Shaping a minibinder for an AcrR family regulator

How does a small helical protein grip a surface made mostly of charged side chains, serines and exposed backbone? That is the problem posed by this site on an AcrR family transcriptional regulator from Actinomycetes. Polar groups are already comfortable in water, so a binder that covers them has to make up for the hydrogen bonds they lose.

The target sequence: MRKLKTSRQPEILDAALAIADERGLEALSMRAVAERVGVTPMALYGYFRNKDELLDGLVGRLLDRLAPDDPGQTWQERLGAIAWATRRLAREHPSVFPLLLLRTSATPDGVQVVDQLYQALLDAGVPEADVPRVERLVSTFVMGFALSEVSGRFSDASRDIRLSRGADAPAHRRLAEHLTPDDWDAEFAADLADLMRIIRPV

The starting binder, 74 residues long: GLAEIRAEADAALAAFRSGDMPASEAVARINRLRFSLSPSSKDPDVKSLQKHIGNLVAIVNYEGFERAIREGKI

Computed backbone of the complex, before any changes:
């Protein structure tokens, strides 16, 4: 299997992911990837015509890591499995994770993940006309939580910076002991459970 | 160890503040250290370090945003 240019795509994508993980997405360039793999930039352009194609490839590689659908599971278990896997992916690859928000629909793997979410919601009994809206509600929450977590938005420092810049913030002062809970796994689980109750109140 | 992780995270912040490292690289390095620690650990030293490193991410992001405004990039 090591005889065609396409057989090196996983190696190239893994190198690109490593650069982004180590130095951030802005350090990622066709030249940087070529240097890491040990090829000329010209050879790299044989695999990806430009940086946008490389980024789409990265998104596809990340989405391939999400759990496969298991039709023996309840709709709640299927949504939960994807939600938790998505949050885990953000923690493993925080620099590239935001690309999922912008580029998921550009990949076949991204279409499949969304289709799995649609099917789970159909099985939950969500009316067909509402399924895309409810999927957006769930996916927007999961993406927003994961992005907030990796950006440091949930930290004490973020809260303290906001308070130092907002001289009159009585709700912040009133709620101070509740603003930074100790267990963000429990927070994510509770939020996800609340969403599932909204989807199917009983 | 934990002391080495803390020193490395603090060094990334210092490199960002001195202009030797861009914000995106500093955040990437700090988050690698942050998420290398077990999220379920009950060790108070691990929990304290996780909180410290999470604060550093927020600081780099806020200071990086302020620098971009000063430099007319946004």
């Amino acid at each position: 299997m090591r005889k065609l240019k396409t057989s090196r795509q996983p190696e190239i994508l893994d190198a690109a992911l490593a650069i982004a993980d180590e130095r951030g997405l802005e350090a990622l360039s066709m030249r940087a990837v070529a240097e890491r793999v040990g090829v000329t930039p010209m050879a790299l352009y044989g695999y990806f015509r430009n940086k946008d194609e490389l980024l789409d490839g990265l998104v596809g590689r990340l989405l391939d890591r999400l759990a496969p659908d298991d039709p023996g599971q309840t709709w709640q278990e299927r949504l939960g499995a994807i939600a938790w896997a998505t949050r885990r992916l953000a923690r493993e690859h925080p620099s590239v994770f935001p690309l999922l928000l912008l580029r998921t629909s550009a990949t076949p793997d991204g279409v499949q993940v969304v289709d799995q979410l649609y099917q789970a919601l159909l099985d939950a009994g969500v009316p067909e006309a509402d399924v895309p809206r409810v999927e957006r509600l769930v996916s927007t929450f999961v993406m927003g939580f994961a992005l907030s977590e990796v950006s440091g938005r949930f930290s004490d420092a973020s809260r303290d910076i906001r308070l130092s810049r907002g001289a009159d913030a009585p709700a912040h002062r009133r709620l101070a002991e509740h603003l930074t809970p100790d267990d963000w796994d429990a927070e994510f689980a509770a939020d996800l459970a609340d969403l599932m109750r909204i989807i199917r109140p009983v | 160890g934990l002391a080495e992780i803390r020193a490395e995270a603090d060094a990334a912040l210092a490199a960002f503040r001195s202009g030797d490292m861009p914000a995106s690289e500093a955040v990437a390095r700090i988050n690698r250290l942050r998420f290398s620690l077990s999220p379920s650990s009950k060790d108070p030293d691990v929990k304290s370090l996780q909180k410290h490193i999470g604060n550093l991410v927020a600081i780099v992001n806020y200071e990086g945003f302020e620098r971009a405004i000063r430099e007319g990039k946004i």

The binder presents its second and third helices to the target. Each candidate carries one or more swaps and is compared with the parent, meaning the best design up to that point. Every structure and outcome here is computed, and none comes from a measurement.

1. E25N/R34I/K51H/N61Q is predicted to be very harmful. In the parent, Glu25 forms a salt bridge with target Arg23, while Arg34 and Asn61 hydrogen-bond to the target backbone at Glu149 and Ser151. Binder Lys51 only grazes target Asp156. The candidate has no reliable bound model, and with three polar links altered together, no single swap can be blamed.

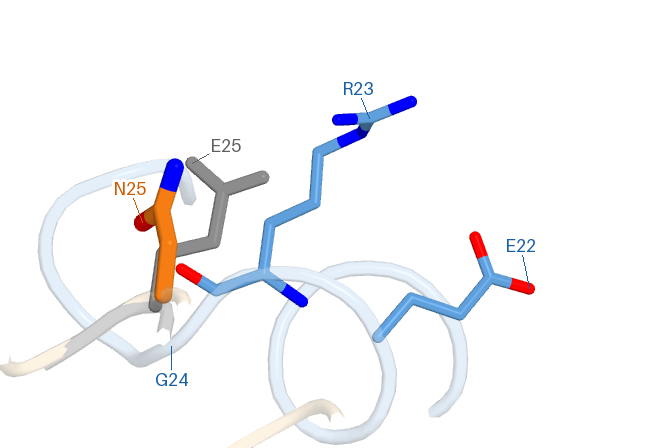
The E25N swap, with the old side chain in gray, the new one in orange, and target Glu22, Arg23 and Gly24 in blue. These views use one predicted model apiece and draw its polar contacts as dashes; the discussion ignores those that don't recur across predictions.

2. A58V comes out as harmful in the prediction. Ala58, on the binder's third helix, rests against target Gly152, and valine also reaches Ala157 and Ser158. Elsewhere, the salt bridge to target Arg23 and packing against Glu22 and Ser151 disappear, although binder Pro39 gains contact with target Arg91. The branched side chain may nudge the whole binder out of position.

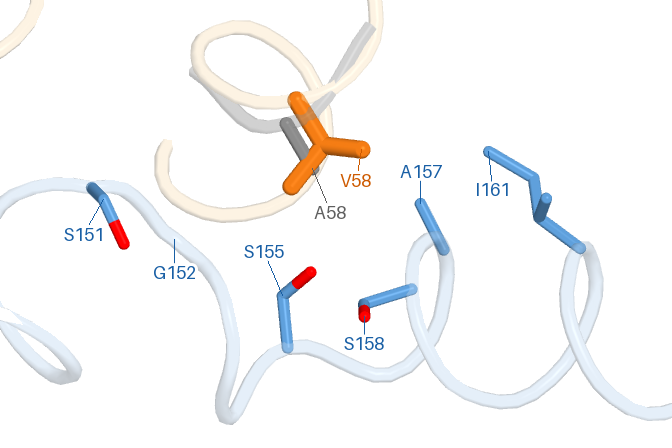
A58V beside target Gly152, Ala157 and Ser158.

3. For R32N/R34E/K51R/N55D, the predicted effect is harmful. In the binder, Asn32 keeps target Asp21 but loses Glu22, Glu34 gives up the backbone bond to target Glu149, and Arg51 stays peripheral. Binder Asp55 retains hydrogen bonds to the backbone of target Asp156 and Ala157, but puts a negative charge beside Asp156. Binder Phe35 also trades target Arg91 and Pro94 for Glu92. Any of these changes could contribute.

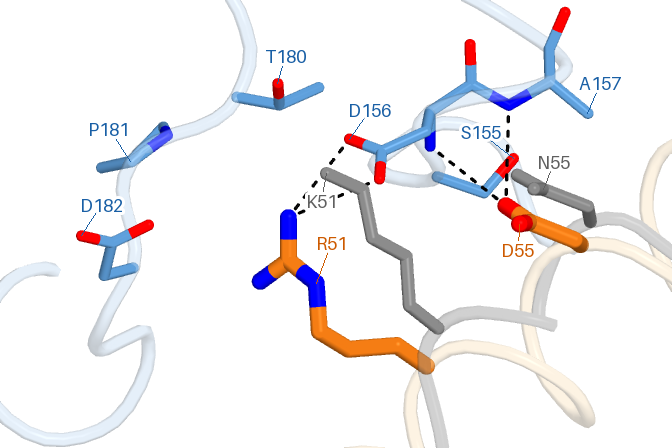
N55D and K51R near target Asp156, Ala157 and Asp182.

4. N31M is predicted to be harmful. The parent's Asn31, on the second helix, lies against target Pro94 and hydrogen-bonds to the backbone of Val150. A methionine side chain cannot donate a hydrogen bond, which is a plausible cause, though the new complex is too uncertain to inspect.

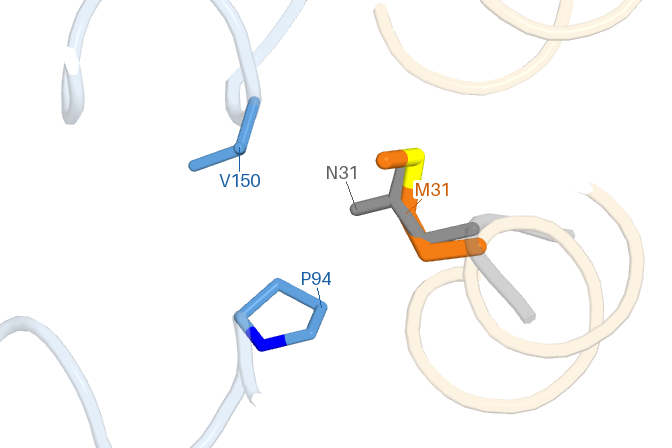
N31M with target Pro94 and Val150.

5. P39E looks harmless in the prediction, with no clear gain. Pro39, in a binder loop, just brushes target Arg91. Glutamate packs against that arginine and forms a salt bridge, but also approaches target Asp185. Attraction and repulsion may cancel, and the starting design remains the parent.

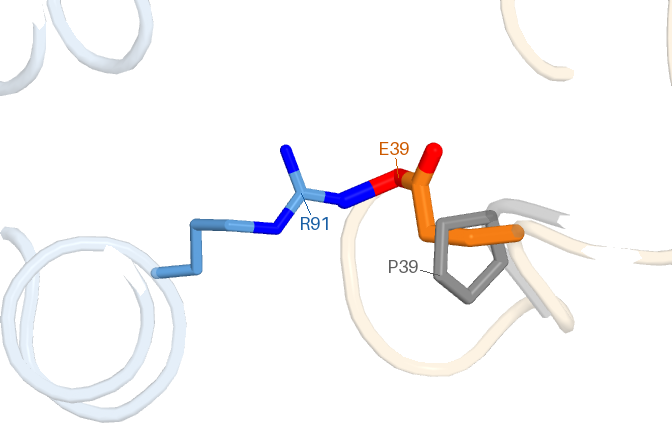
P39E next to target Arg91.

6. R32K/R34Y/F35P/G54R is predicted to be severely harmful. The parent's Phe35 nestles against target Arg91, Pro94 and Val150. Proline removes that ring and tends to break helices, while the other swaps alter the contacts with target Asp21, Glu22 and Glu149 and add bulk near Gly152. No dependable complex emerges to separate these possible causes.

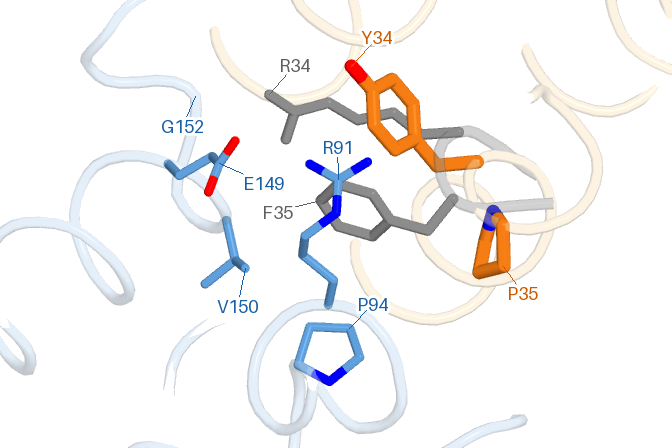
F35P and R34Y laid onto the parent's pose, with target Arg91, Pro94, Glu149 and Val150.

7. E25F is predicted to be helpful, and this candidate becomes the parent. Binder Glu25 both packs against target Arg23 and pairs with its charge, whereas phenylalanine keeps only the packing. An aromatic ring can lie favorably along an arginine, and exposed salt bridges are often worth little, which may explain the trade.

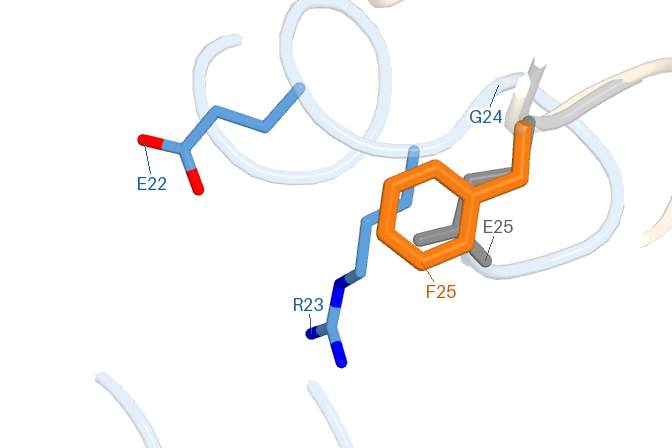
E25F facing target Glu22, Arg23 and Gly24.

8. With A58S, the modelled effect is harmful. Binder Ser58 still touches target Gly152 and adds a hydrogen bond to Ser155, so the contacts alone do not explain the loss. Perhaps the bond fails to repay the cost of taking a hydroxyl out of water and fitting it into a tight space.

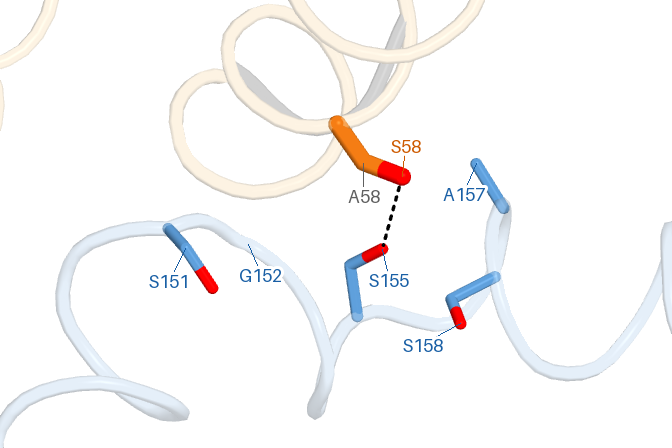
A58S alongside target Gly152 and Ser155.

9. N31L is predicted to be very harmful. Leucine is close to asparagine in size, but its side chain cannot make binder Asn31's hydrogen bond to target Val150, and the binder can no longer be placed with confidence. Together with the methionine result, this suggests that hydrophobic bulk near target Pro94 is no substitute for the amide.

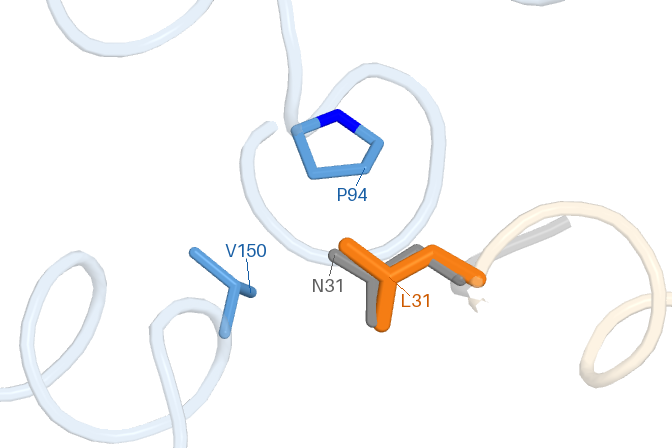
N31L with target Pro94 and Val150.

10. The prediction for A28Y/R29H/R32K/V57S is strongly harmful. In the parent, Ala28 sits against target Arg23, Arg29 and Arg32 lie by target Glu22, and Val57 covers target Ser151 and Gly152. Tyrosine may crowd the first spot while serine underfills the last, but there is no trustworthy bound structure to check either idea.

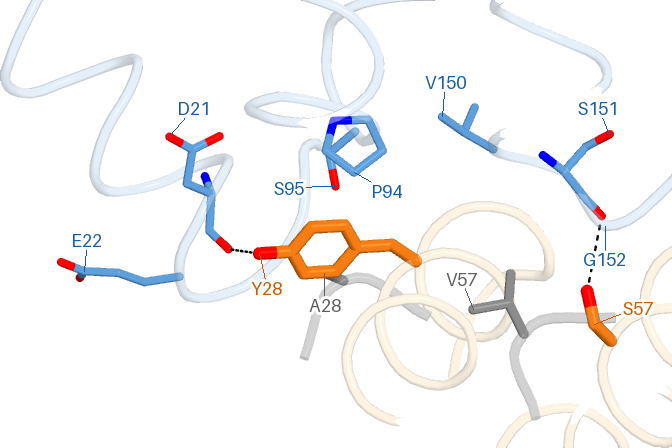
A28Y and V57S among target Asp21, Glu22, Pro94, Ser151 and Gly152.

11. F25R/R34Y/K51N/G54T is predicted to be highly harmful. The binder's ring beside target Arg23 becomes a like charge, and the arginine that bonds to target Glu149 goes. So does Lys51, which in this parent forms a salt bridge with target Asp182, while threonine adds bulk near target Gly152. All are suspects, since the binding geometry is unresolved.

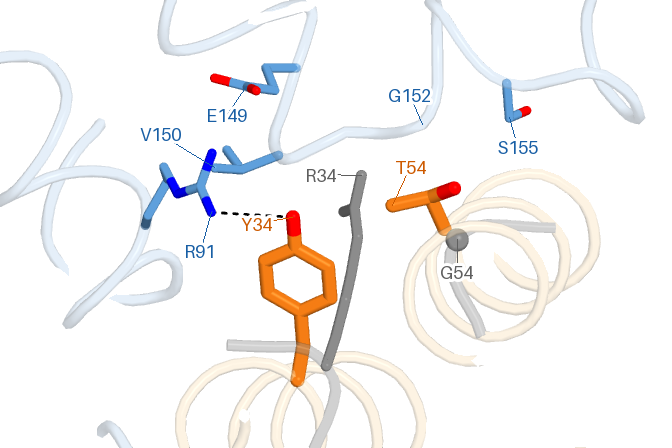
R34Y and G54T near target Glu149, Gly152 and Ser155.

12. G54A is predicted to be harmless, ranking about level with the parent, and is not kept. Like glycine, alanine at this third-helix position only skims target Gly152 and Ser155. There seems to be room for a methyl group but little for it to do.

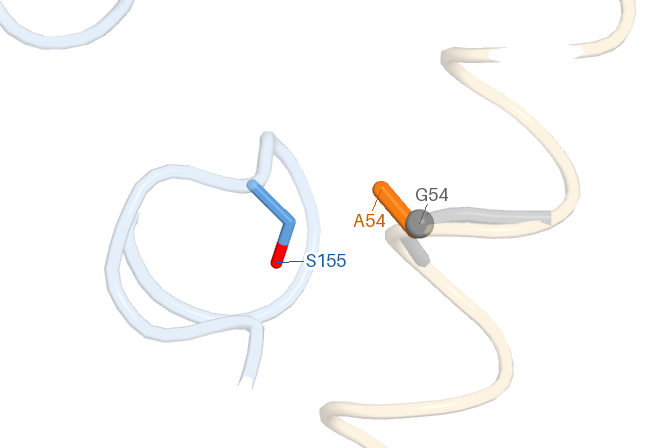
G54A beside target Ser155.

13. R29K makes no clear difference in the prediction. Arginine and lysine are both positive, and either makes only glancing contact with target Glu22 from this spot on the second helix. The parent keeps Arg29.

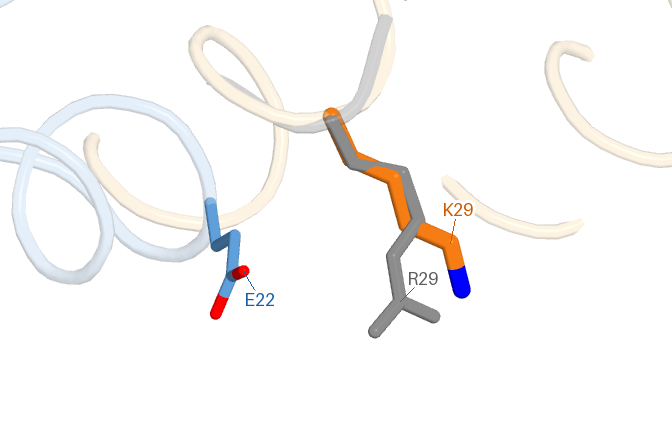
R29K beside target Glu22.

14. A12L/F25E/G54A/E66D is predicted to be helpful, and all four swaps carry forward. Binder Glu25 regains its salt bridge with target Arg23, and Asp66 preserves the one with target Arg165. Binder Tyr62 loses its hydrogen bond and packing with that arginine but gains target Ser158. The binder's Ala54 remains marginal, and Leu12, on the first helix, has no lasting target contact. Since G54A alone is neutral and F25E undoes an earlier gain, the benefit may come from Leu12, Asp66 or the combination.

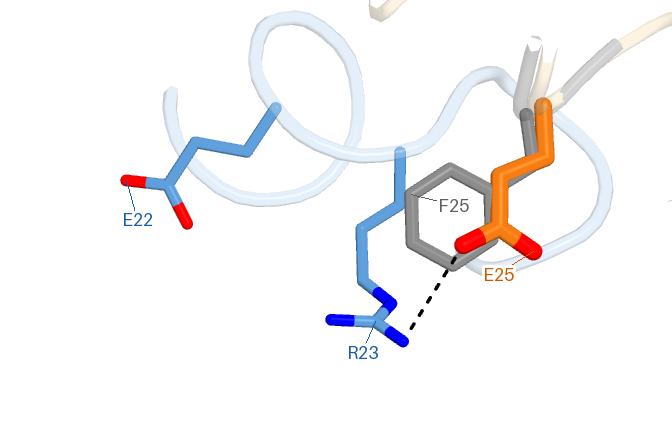
F25E with target Glu22 and Arg23.

15. A58H has a harmful predicted effect. The parent's Ala58 touches target Gly152 and Ser158, and histidine adds Ala157 and a hydrogen bond to the Gly152 backbone. Meanwhile, binder Asp66 loses its salt bridge with target Arg165, and binder Tyr62 leaves Ser158 to hydrogen-bond with that arginine. With valine, serine and histidine all faring worse than alanine, limited space is the simplest reading.

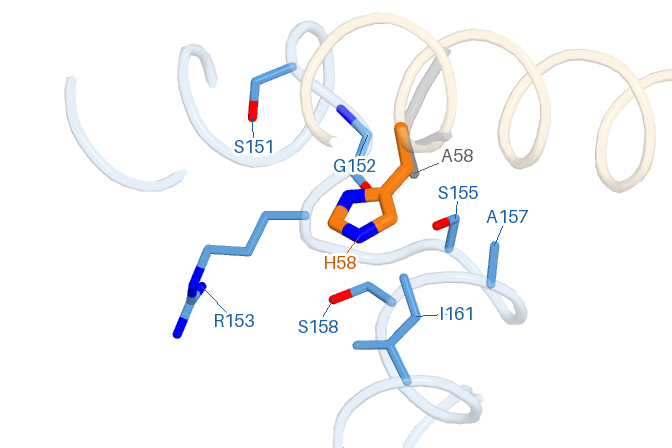
A58H among target Gly152, Ala157 and Ser158.

16. I53L is predicted to be helpful and joins the parent. Neither side chain at this third-helix position keeps contact with the target, so the interface offers no explanation. Leucine generally suits helices better than isoleucine and may steady the binder's fold.

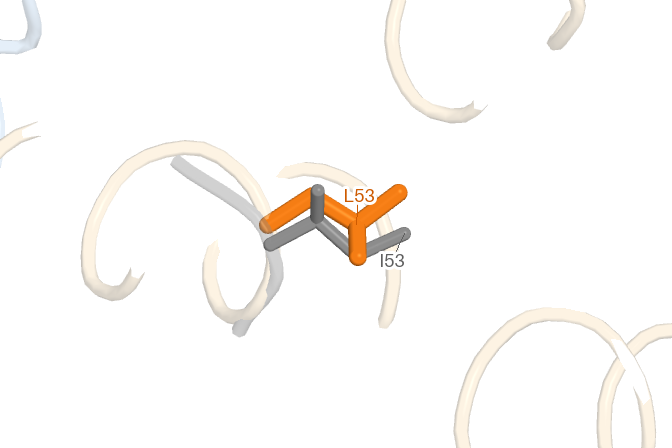
I53L in the binder, with no target residue close enough to draw.

17. F35A is predicted to be very harmful, so the parent stands. Alanine removes the ring that spans target Arg91, Pro94 and Val150, leaving no convincing docked arrangement. As the only swap, it points to binder Phe35 as an anchor, whose loss could also account for candidate 6.

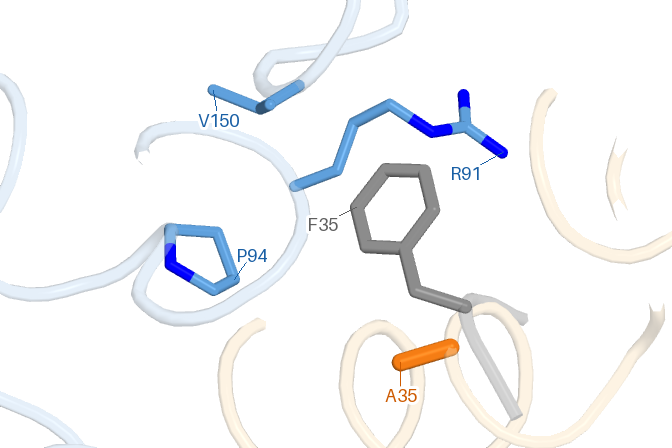
F35A laid onto the parent's pose, with target Arg91, Pro94 and Val150.

The best design is candidate 16, which differs from the start by A12L/I53L/G54A/E66D. It ranks far above the starting binder, and its interface is predicted with confidence.

Its sequence: GLAEIRAEADALLAAFRSGDMPASEAVARINRLRFSLSPSSKDPDVKSLQKHLANLVAIVNYEGFDRAIREGKI

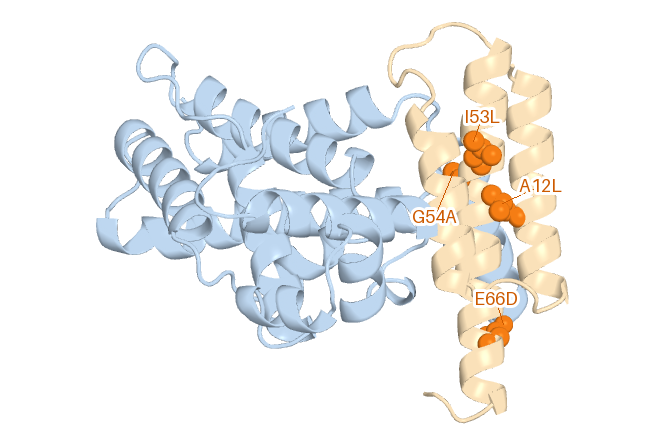
The final complex, with the target in pale blue, the binder in pale orange and side chains that differ from the start as orange spheres.

What does this target want from a binder? The predictions most clearly favor three binder residues: an aromatic Phe35 against target Arg91, Pro94 and Val150, a hydrogen-bonding Asn31 at the backbone of target Val150, and a small Ala58 over target Gly152. Binder Arg34, Asn55 and Asn61 add further bonds to the target backbone and look worth keeping, though they are only ever swapped in groups.

Around that core, the predictions allow more choice. Binder position 25 can meet target Arg23 with glutamate or phenylalanine, the ring doing better in the direct comparison. An acid at binder position 66 pairs with target Arg165, and binder Lys51 with target Asp182, while leucine is preferred at binder position 53, away from the interface. The changes they disfavor are removing the ring at 35, making 31 hydrophobic and enlarging 58, even when the larger side chain offers an extra hydrogen bond.